The target was a DUF6892 domain-containing protein from Streptomycetaceae.

Target sequence: MAVFRDFNFKLLVVEQLMYGSGLLTPQFRIADRMRERGVMDVQGWVFDNDLAFTVLDESRAYFAALRIPDDLLAKVEALCVDGGLQVYQECAPVWDGEDDVFDVRSLDDLDLLPNLRRIDGVCDSAVLAVPDAVELLAARGIVAY

Starting minibinder sequence: MSEYEILKIKFAELMDFVPKGTPKSVLDASKELFKKVKTFFHDNKGEFTPEQYAETRFSLKEIKRVIKKLLAQQ

Folding the sequences together gives this model.
């Protein structure tokens, strides 16, 4: 069972498998969790509890504990870096898609993705906050777009 | 008028209101608009042109700056 070193890198993988292809089920939806607790205005609740622009504890705990089988990891051929990913909405419902909350600071987890060939959105995003990220990716045969 | 264009107008109106309103009135208006723009963004994110996507992200960022500044004053 794979162990991710970088939580934010794991979120990029979750985006592809859970919200993209749907191979990783069930989908985590923070709004559903909040509705079960009687919260209908999730963003309002986040503001009222001084949690705006942060990763919610429930989301962090869920995704940190989430186990992703190696056979699903092998199906990841592309990742996307973008501030508007659905996994980010599920982690931080009040967040603007900017600042460093979800920055990836290590690419060590590339070893978990044997068939990764491309990462989209690198030219338009600072999410890969790793020195020489494009060169590190190229050394592994991964094209950055 | 599309919802995108309505929200652009509301963003401009909010930014004009910021130096004129009381801190509480500006904070309340900013939170309300942030929620509307954020909801619109996620409900429609596959349908934006690149310019619309960038402008909507910019609006959220600027509203965040206003909110964070006013919260720091409380």
């Amino acid at each position: 069972m794979a162990v991710f070193r970088d939580f934010n890198f794991k979120l990029l993988v979750v985006e592809q498998l859970m919200y993209g292809s749907g191979l990783l089920t069930p989908q985590f939806r923070i709004a559903d969790r909040m509705r079960e607790r009687g919260v209908m205005d999730v963003q309002g609740w986040v503001f009222d509890n001084d949690l705006a622009f942060t990763v919610l504890d429930e989301s962090r705990a869920y995704f940190a504990a989430l186990r992703i089988p190696d056979d699903l990891l092998a199906k990841v051929e592309a990742l996307c870096v973008d501030g508007g990913l659905q996994v980010y909405q599920e982690c931080a419902p009040v967040w603007d898609g900017e600042d460093d909350v979800f920055d990836v600071r290590s690419l060590d987890d590339l070893d978990l993705l044997p068939n990764l060939r491309r990462i989209d959105g690198v030219c338009d995003s600072a999410v890969l906050a790793v020195p020489d990220a494009v060169e590190l990716l190229a050394a592994r045969g991964i094209v950055a777009y | 008028m599309s919802e995108y264009e309505i929200l652009k107008i509301k963003f401009a109106e909010l930014m004009d209101f910021v130096p004129k309103g009381t801190p509480k009135s500006v904070l309340d208006a900013s939170k309300e608009l942030f929620k509307k723009v954020k909801t619109f963004f996620h409900d429609n994110k596959g349908e934006f042109t690149p310019e619309q996507y960038a402008e909507t992200r910019f609006s959220l960022k600027e509203i965040k700056r206003v909110i964070k500044k006013l919260l720091a004053q409380q």

All structures and binding effects here were computed rather than measured, so experiments could disagree.

## Mutant 1: L60→I

Binder L60, on helix 3, rested against target D96. According to the structural model, L60→I greatly decreased binding, and the mutant could not be placed reliably on the target. Isoleucine is the same size as leucine but branches closer to the backbone, which may have fitted this helix poorly. The starting design remained the reference, meaning the best design so far.

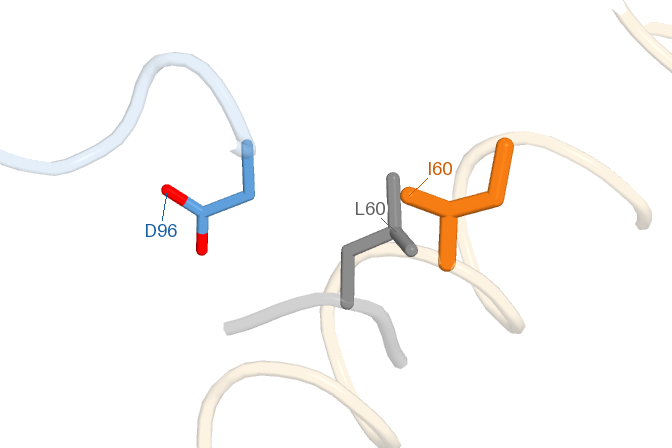
L60→I beside target D96, with the old side chain in gray, the new one in orange and target residues in blue. Dashes in these pictures mark polar contacts in a single prediction; the text follows the consensus of the predictions, so the two can differ.

## Mutant 2: I67→V

Further along helix 3, binder I67 made a hydrophobic contact with target F47. As far as predicted binding went, I67→V was highly detrimental, leaving no dependable bound structure. Valine is one carbon smaller and may have fallen short of the aromatic ring.

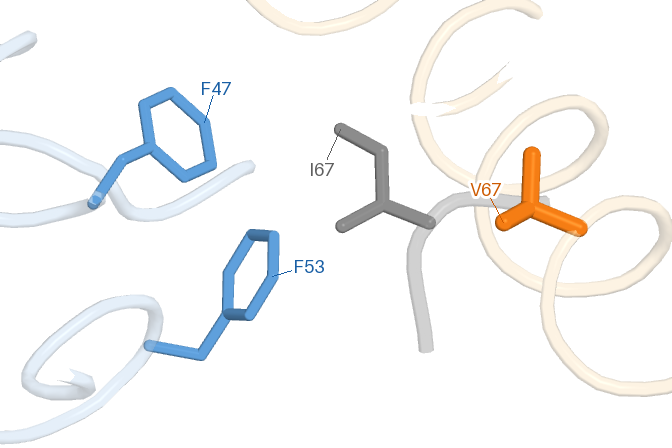
I67→V laid onto the reference's pose, with target F47 and F53.

## Mutant 3: K68→A

Binder K68, also on helix 3, lay against target F53. The computed effect of K68→A was a large drop in binding, with no clear docking arrangement. Lysine's long hydrocarbon stem can cover an aromatic ring while its charge stays exposed, and alanine probably offered too little surface to replace it.

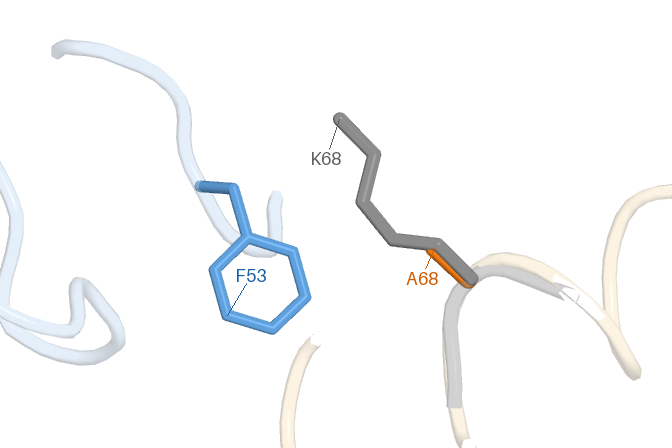
K68→A overlaid on the reference's pose, next to target F53.

## Mutant 4: K31→T

On helix 2, binder K31 leaned on target F47. Once K31→T was made, the binder was expected to grip the target far more loosely than the reference did, and its position became uncertain. Threonine is short and less comfortable in helices, so either lost reach or a disturbed backbone could have contributed.

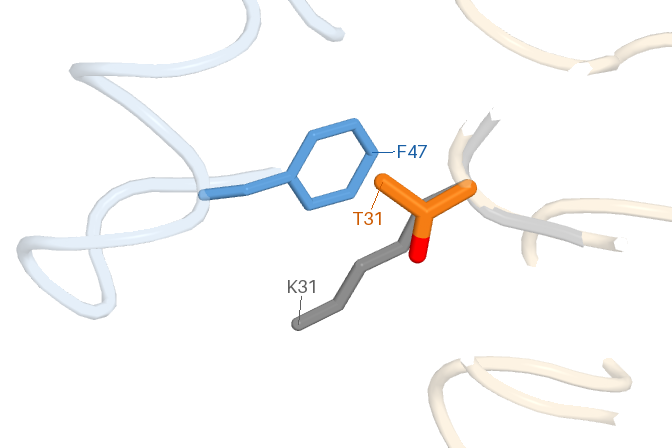
K31→T superimposed on the reference's pose, near target F47.

## Mutant 5: K64→G

Binder K64, on helix 3, touched target F53 and D96 and formed salt bridges with target D96 and D99. With K64→G in place, modelled binding was much weaker than for the reference, and no trustworthy complex emerged. Glycine removes both the charge and the contact surface, which the starting design apparently could not spare.

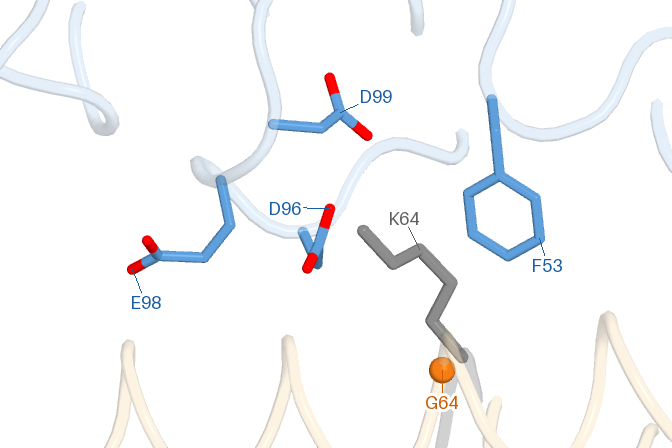
K64→G laid onto the reference's pose, among target F53, D96, E98 and D99.

## Mutant 6: K38→A

Next came K38→A on helix 2. The binder's lysine had pressed against target Q43 and hydrogen-bonded to target Q89 and the backbone of target W95. The change badly hurt predicted binding, and the model settled on no convincing placement. Alanine's side chain cannot form hydrogen bonds, so losing those polar links was a plausible cause.

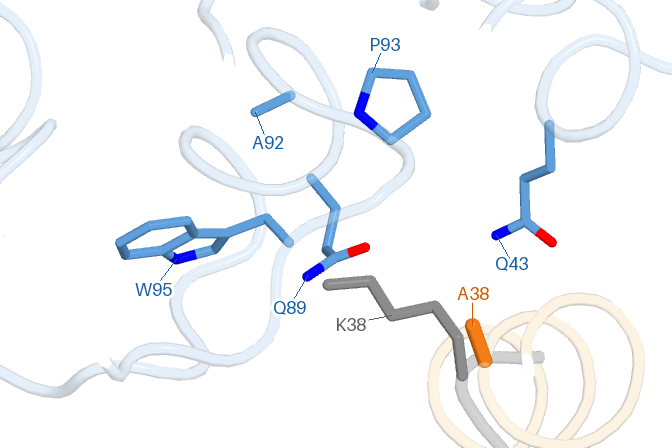
K38→A with target Q43, Q89, A92, P93 and W95.

## Mutant 7: K64→F

This change put an aromatic ring in place of the binder lysine that contacted target F53, D96 and D99. In the structural model, K64→F sharply decreased binding. There was no reliable complex to inspect, but a rigid, uncharged ring could not keep the salt bridges and probably suited the acidic loop poorly.

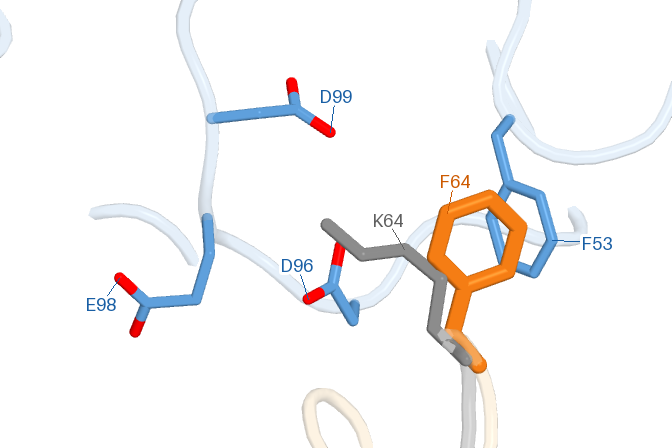
K64→F overlaid on the reference's pose, with target F53, D96, E98 and D99.

## Mutant 8: F34→V

Binder F34, on helix 2, nestled among target F47, F53, V94, W95 and D96. For predicted binding, F34→V was severely detrimental, and the binding geometry was left unresolved. Valine is hydrophobic too, but was likely too small to span the gap between the target's phenylalanines and its loop.

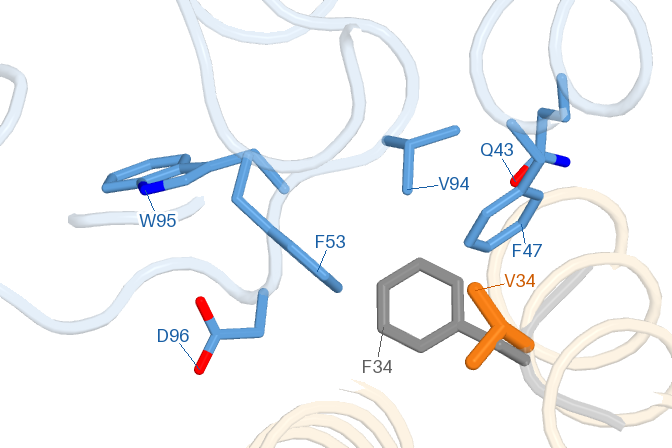
F34→V laid onto the reference's pose, with target Q43, F47, F53, V94, W95 and D96.

## Mutant 9: F11→H

Binder F11 sat on helix 1 and had no persistent contact with the target. The computed result of F11→H was a large increase in binding. The histidine made no lasting contact either, so the interface did not explain the gain. A smaller, more polar ring might have altered how the binder's helices sat together. This mutant became the reference.

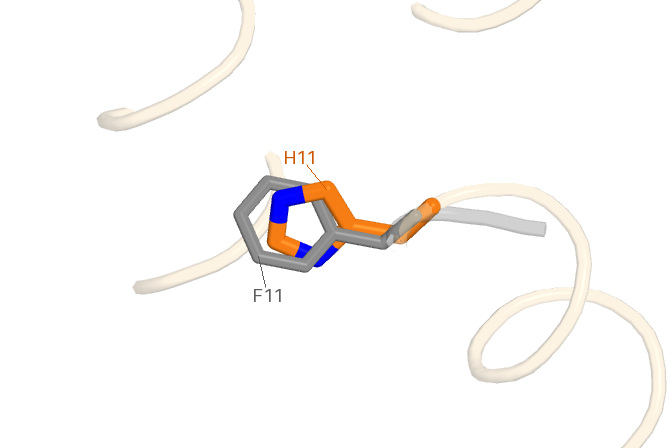
F11→H, with no target residue close enough to be drawn.

## Mutant 10: K31→M

In the reference, now carrying H11, binder K31 still lay against target F47. After K31→M, the binder was predicted to hold the target much more loosely, with no well-defined bound position. Methionine is long and helix-friendly, so reach and helix preference could not account for both this result and the threonine one. Both changes removed a positive charge, which may have mattered against this acidic target.

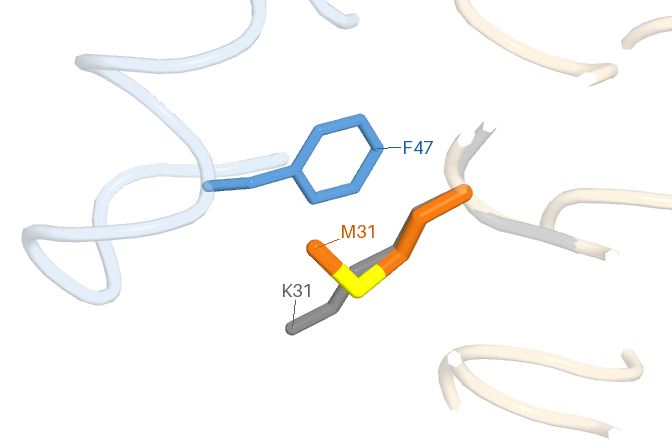
K31→M superimposed on the reference's pose, beside target F47.

## Mutant 11: K38→N

Binder K38 linked helix 2 to target Q43, Q89 and the W95 backbone. With K38→N in place, predicted binding was stronger than for the reference.

The asparagine stayed against target Q43, now hydrogen-bonding to it and to the backbone of target P93. Binder H42 also regained a hydrogen bond to target Q89 seen in the starting design. Alongside the alanine result, this suggested that hydrogen bonding mattered more here than charge, although alanine was tested without H11. N38 was carried forward with H11.

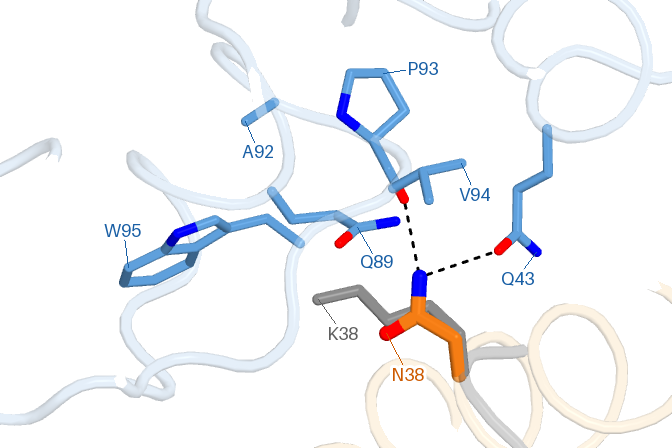
K38→N with target Q43, Q89, A92, P93, V94 and W95.

## Mutant 12: L60→M

L60→M returned to the binder leucine that bordered target D96. It made no appreciable difference to modelled binding. Methionine kept that contact, while binder I67 lost one with target F53. Like leucine, and unlike isoleucine, methionine has no branch next to the backbone, which may explain the tolerance, though the improved reference could also have been more forgiving. The reference kept L60.

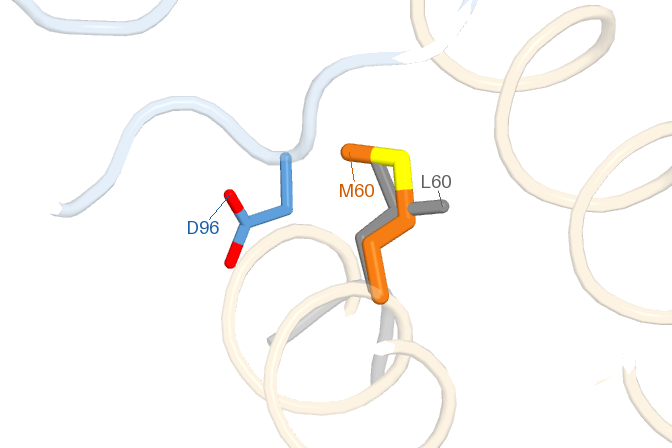
L60→M next to target D96.

## Mutant 13: K64→G

In the reference carrying H11 and N38, binder K64 touched target F53 and D96 and formed a salt bridge with the latter. According to the model, K64→G increased binding, reversing its effect in the starting design.

Glycine only grazed target F53 and D96, but hydrogen bonds appeared elsewhere: binder N38 to target Q89, binder K45 to target Q86, and binder R57 to the backbone of target G83. Meanwhile, binder F34 lost contact with target F47, F53 and W95. Removing the side chain apparently let the binder settle toward the polar contacts, a shift that perhaps paid off only with the earlier changes present. G64 joined the reference.

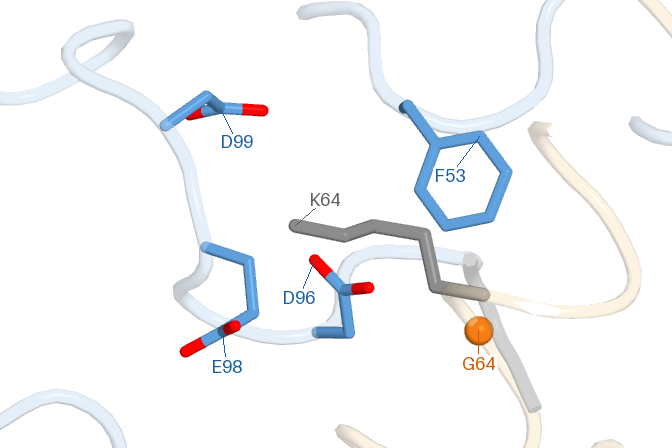
K64→G among target F53, D96, E98 and D99.

## Mutant 14: G64→F

Binder G64 made only glancing contact with target F53 and D96. In terms of computed binding, G64→F was strongly detrimental.

The ring lay against target F53, V94 and D96, and binder F34 recovered its contact with target F47. However, binder F34 parted from target D96, binder K35 parted from target F47, and binder R57 lost its hydrogen bond to the target G83 backbone. The bulk probably wedged the binder out of position, consistent with phenylalanine's earlier result here. G64 stayed.

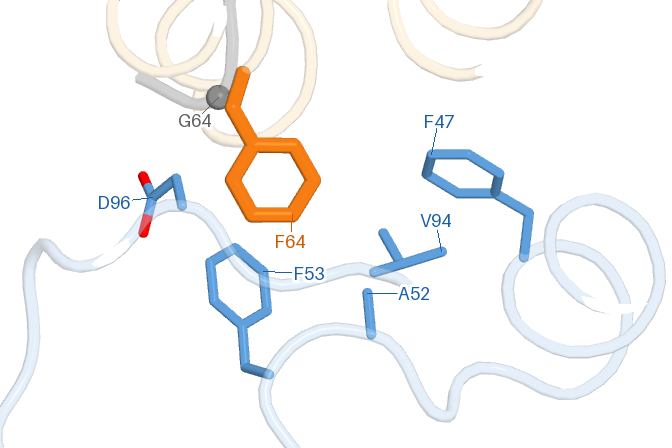
G64→F with target F47, A52, F53, V94 and D96.

## Mutant 15: K35→V

Binder K35, on helix 2, formed a salt bridge with target D41, touched target Q43 and F47, and hydrogen-bonded through its backbone to that glutamine. The predicted effect of K35→V on binding was essentially nil. Valine still touched target Q43 and F47 but lost the polar links. Those may have contributed little, as exposed salt bridges often do. The change was not kept.

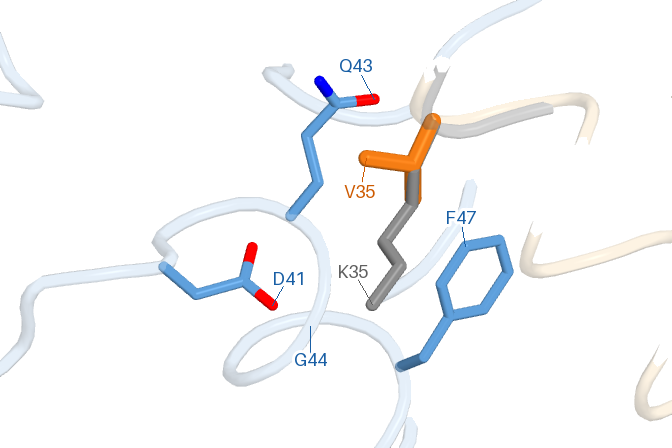
K35→V with target D41, Q43, G44 and F47.

## Mutant 16: T39→Q

One turn along helix 2, binder T39 hydrogen-bonded to target Q43. Once T39→Q was made, the binder was expected to grip about as tightly as the reference did. The new glutamine merely brushed target Q43, suggesting that the hydrogen bond was dispensable. The reference kept T39.

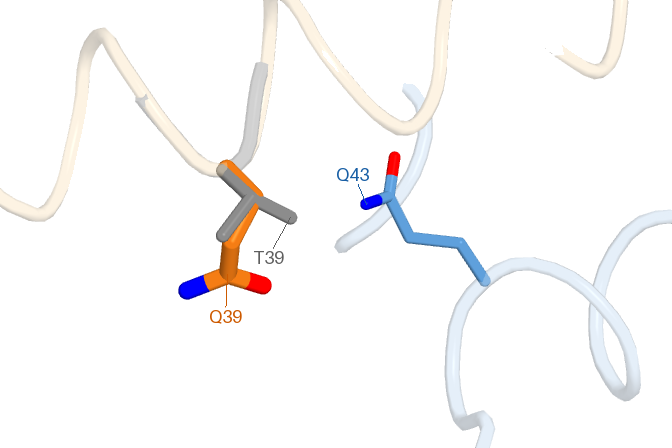
T39→Q beside target Q43.

## What the predictions favored

The best design was mutant 13, carrying F11→H + K38→N + K64→G. Its predicted binding was far better than the starting design's, and its interface was modelled with confidence.

Final sequence: MSEYEILKIKHAELMDFVPKGTPKSVLDASKELFKKVNTFFHDNKGEFTPEQYAETRFSLKEIGRVIKKLLAQQ

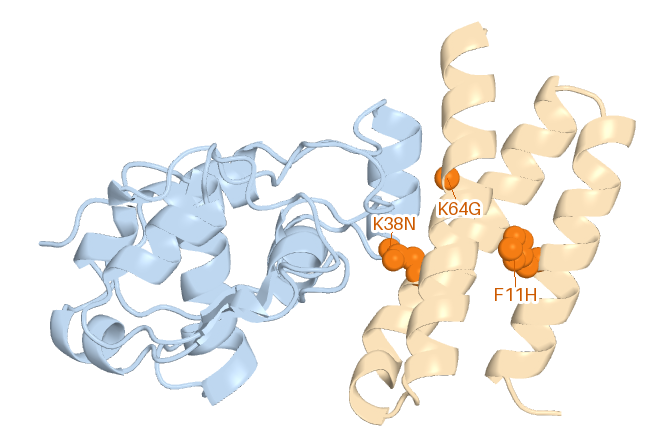
The final complex, with the target in pale blue, the binder in pale orange and side chains that differ from the start as orange spheres.

The predictions favored covering target F47, F53 and the nearby loop with substantial side chains: lysine at binder positions 31 and 68, phenylalanine at 34 and isoleucine at 67. Shrinking any of these was very costly in the starting design, as was uncharged methionine at 31 later on.

Against target Q43, Q89 and the P93 backbone, the model preferred a compact hydrogen-bonding side chain, asparagine, at binder position 38. Binder H42, K45, Y53 and R57 extended that polar network across target D82, G83, G84, Q86 and Q89, while binder R65 and K68 paired with target E98 and D96, respectively. Of these supporting residues, only K68 was varied. Binder positions 35, 39 and 60 each tolerated a substitution, and histidine was favored at 11 without directly engaging the target.

At binder position 64, the predictions favored lysine in the starting design but glycine once H11 and N38 were present. The choices they argued against were phenylalanine at 64, isoleucine at 60, alanine at 38 and smaller side chains at 31, 34, 67 or 68.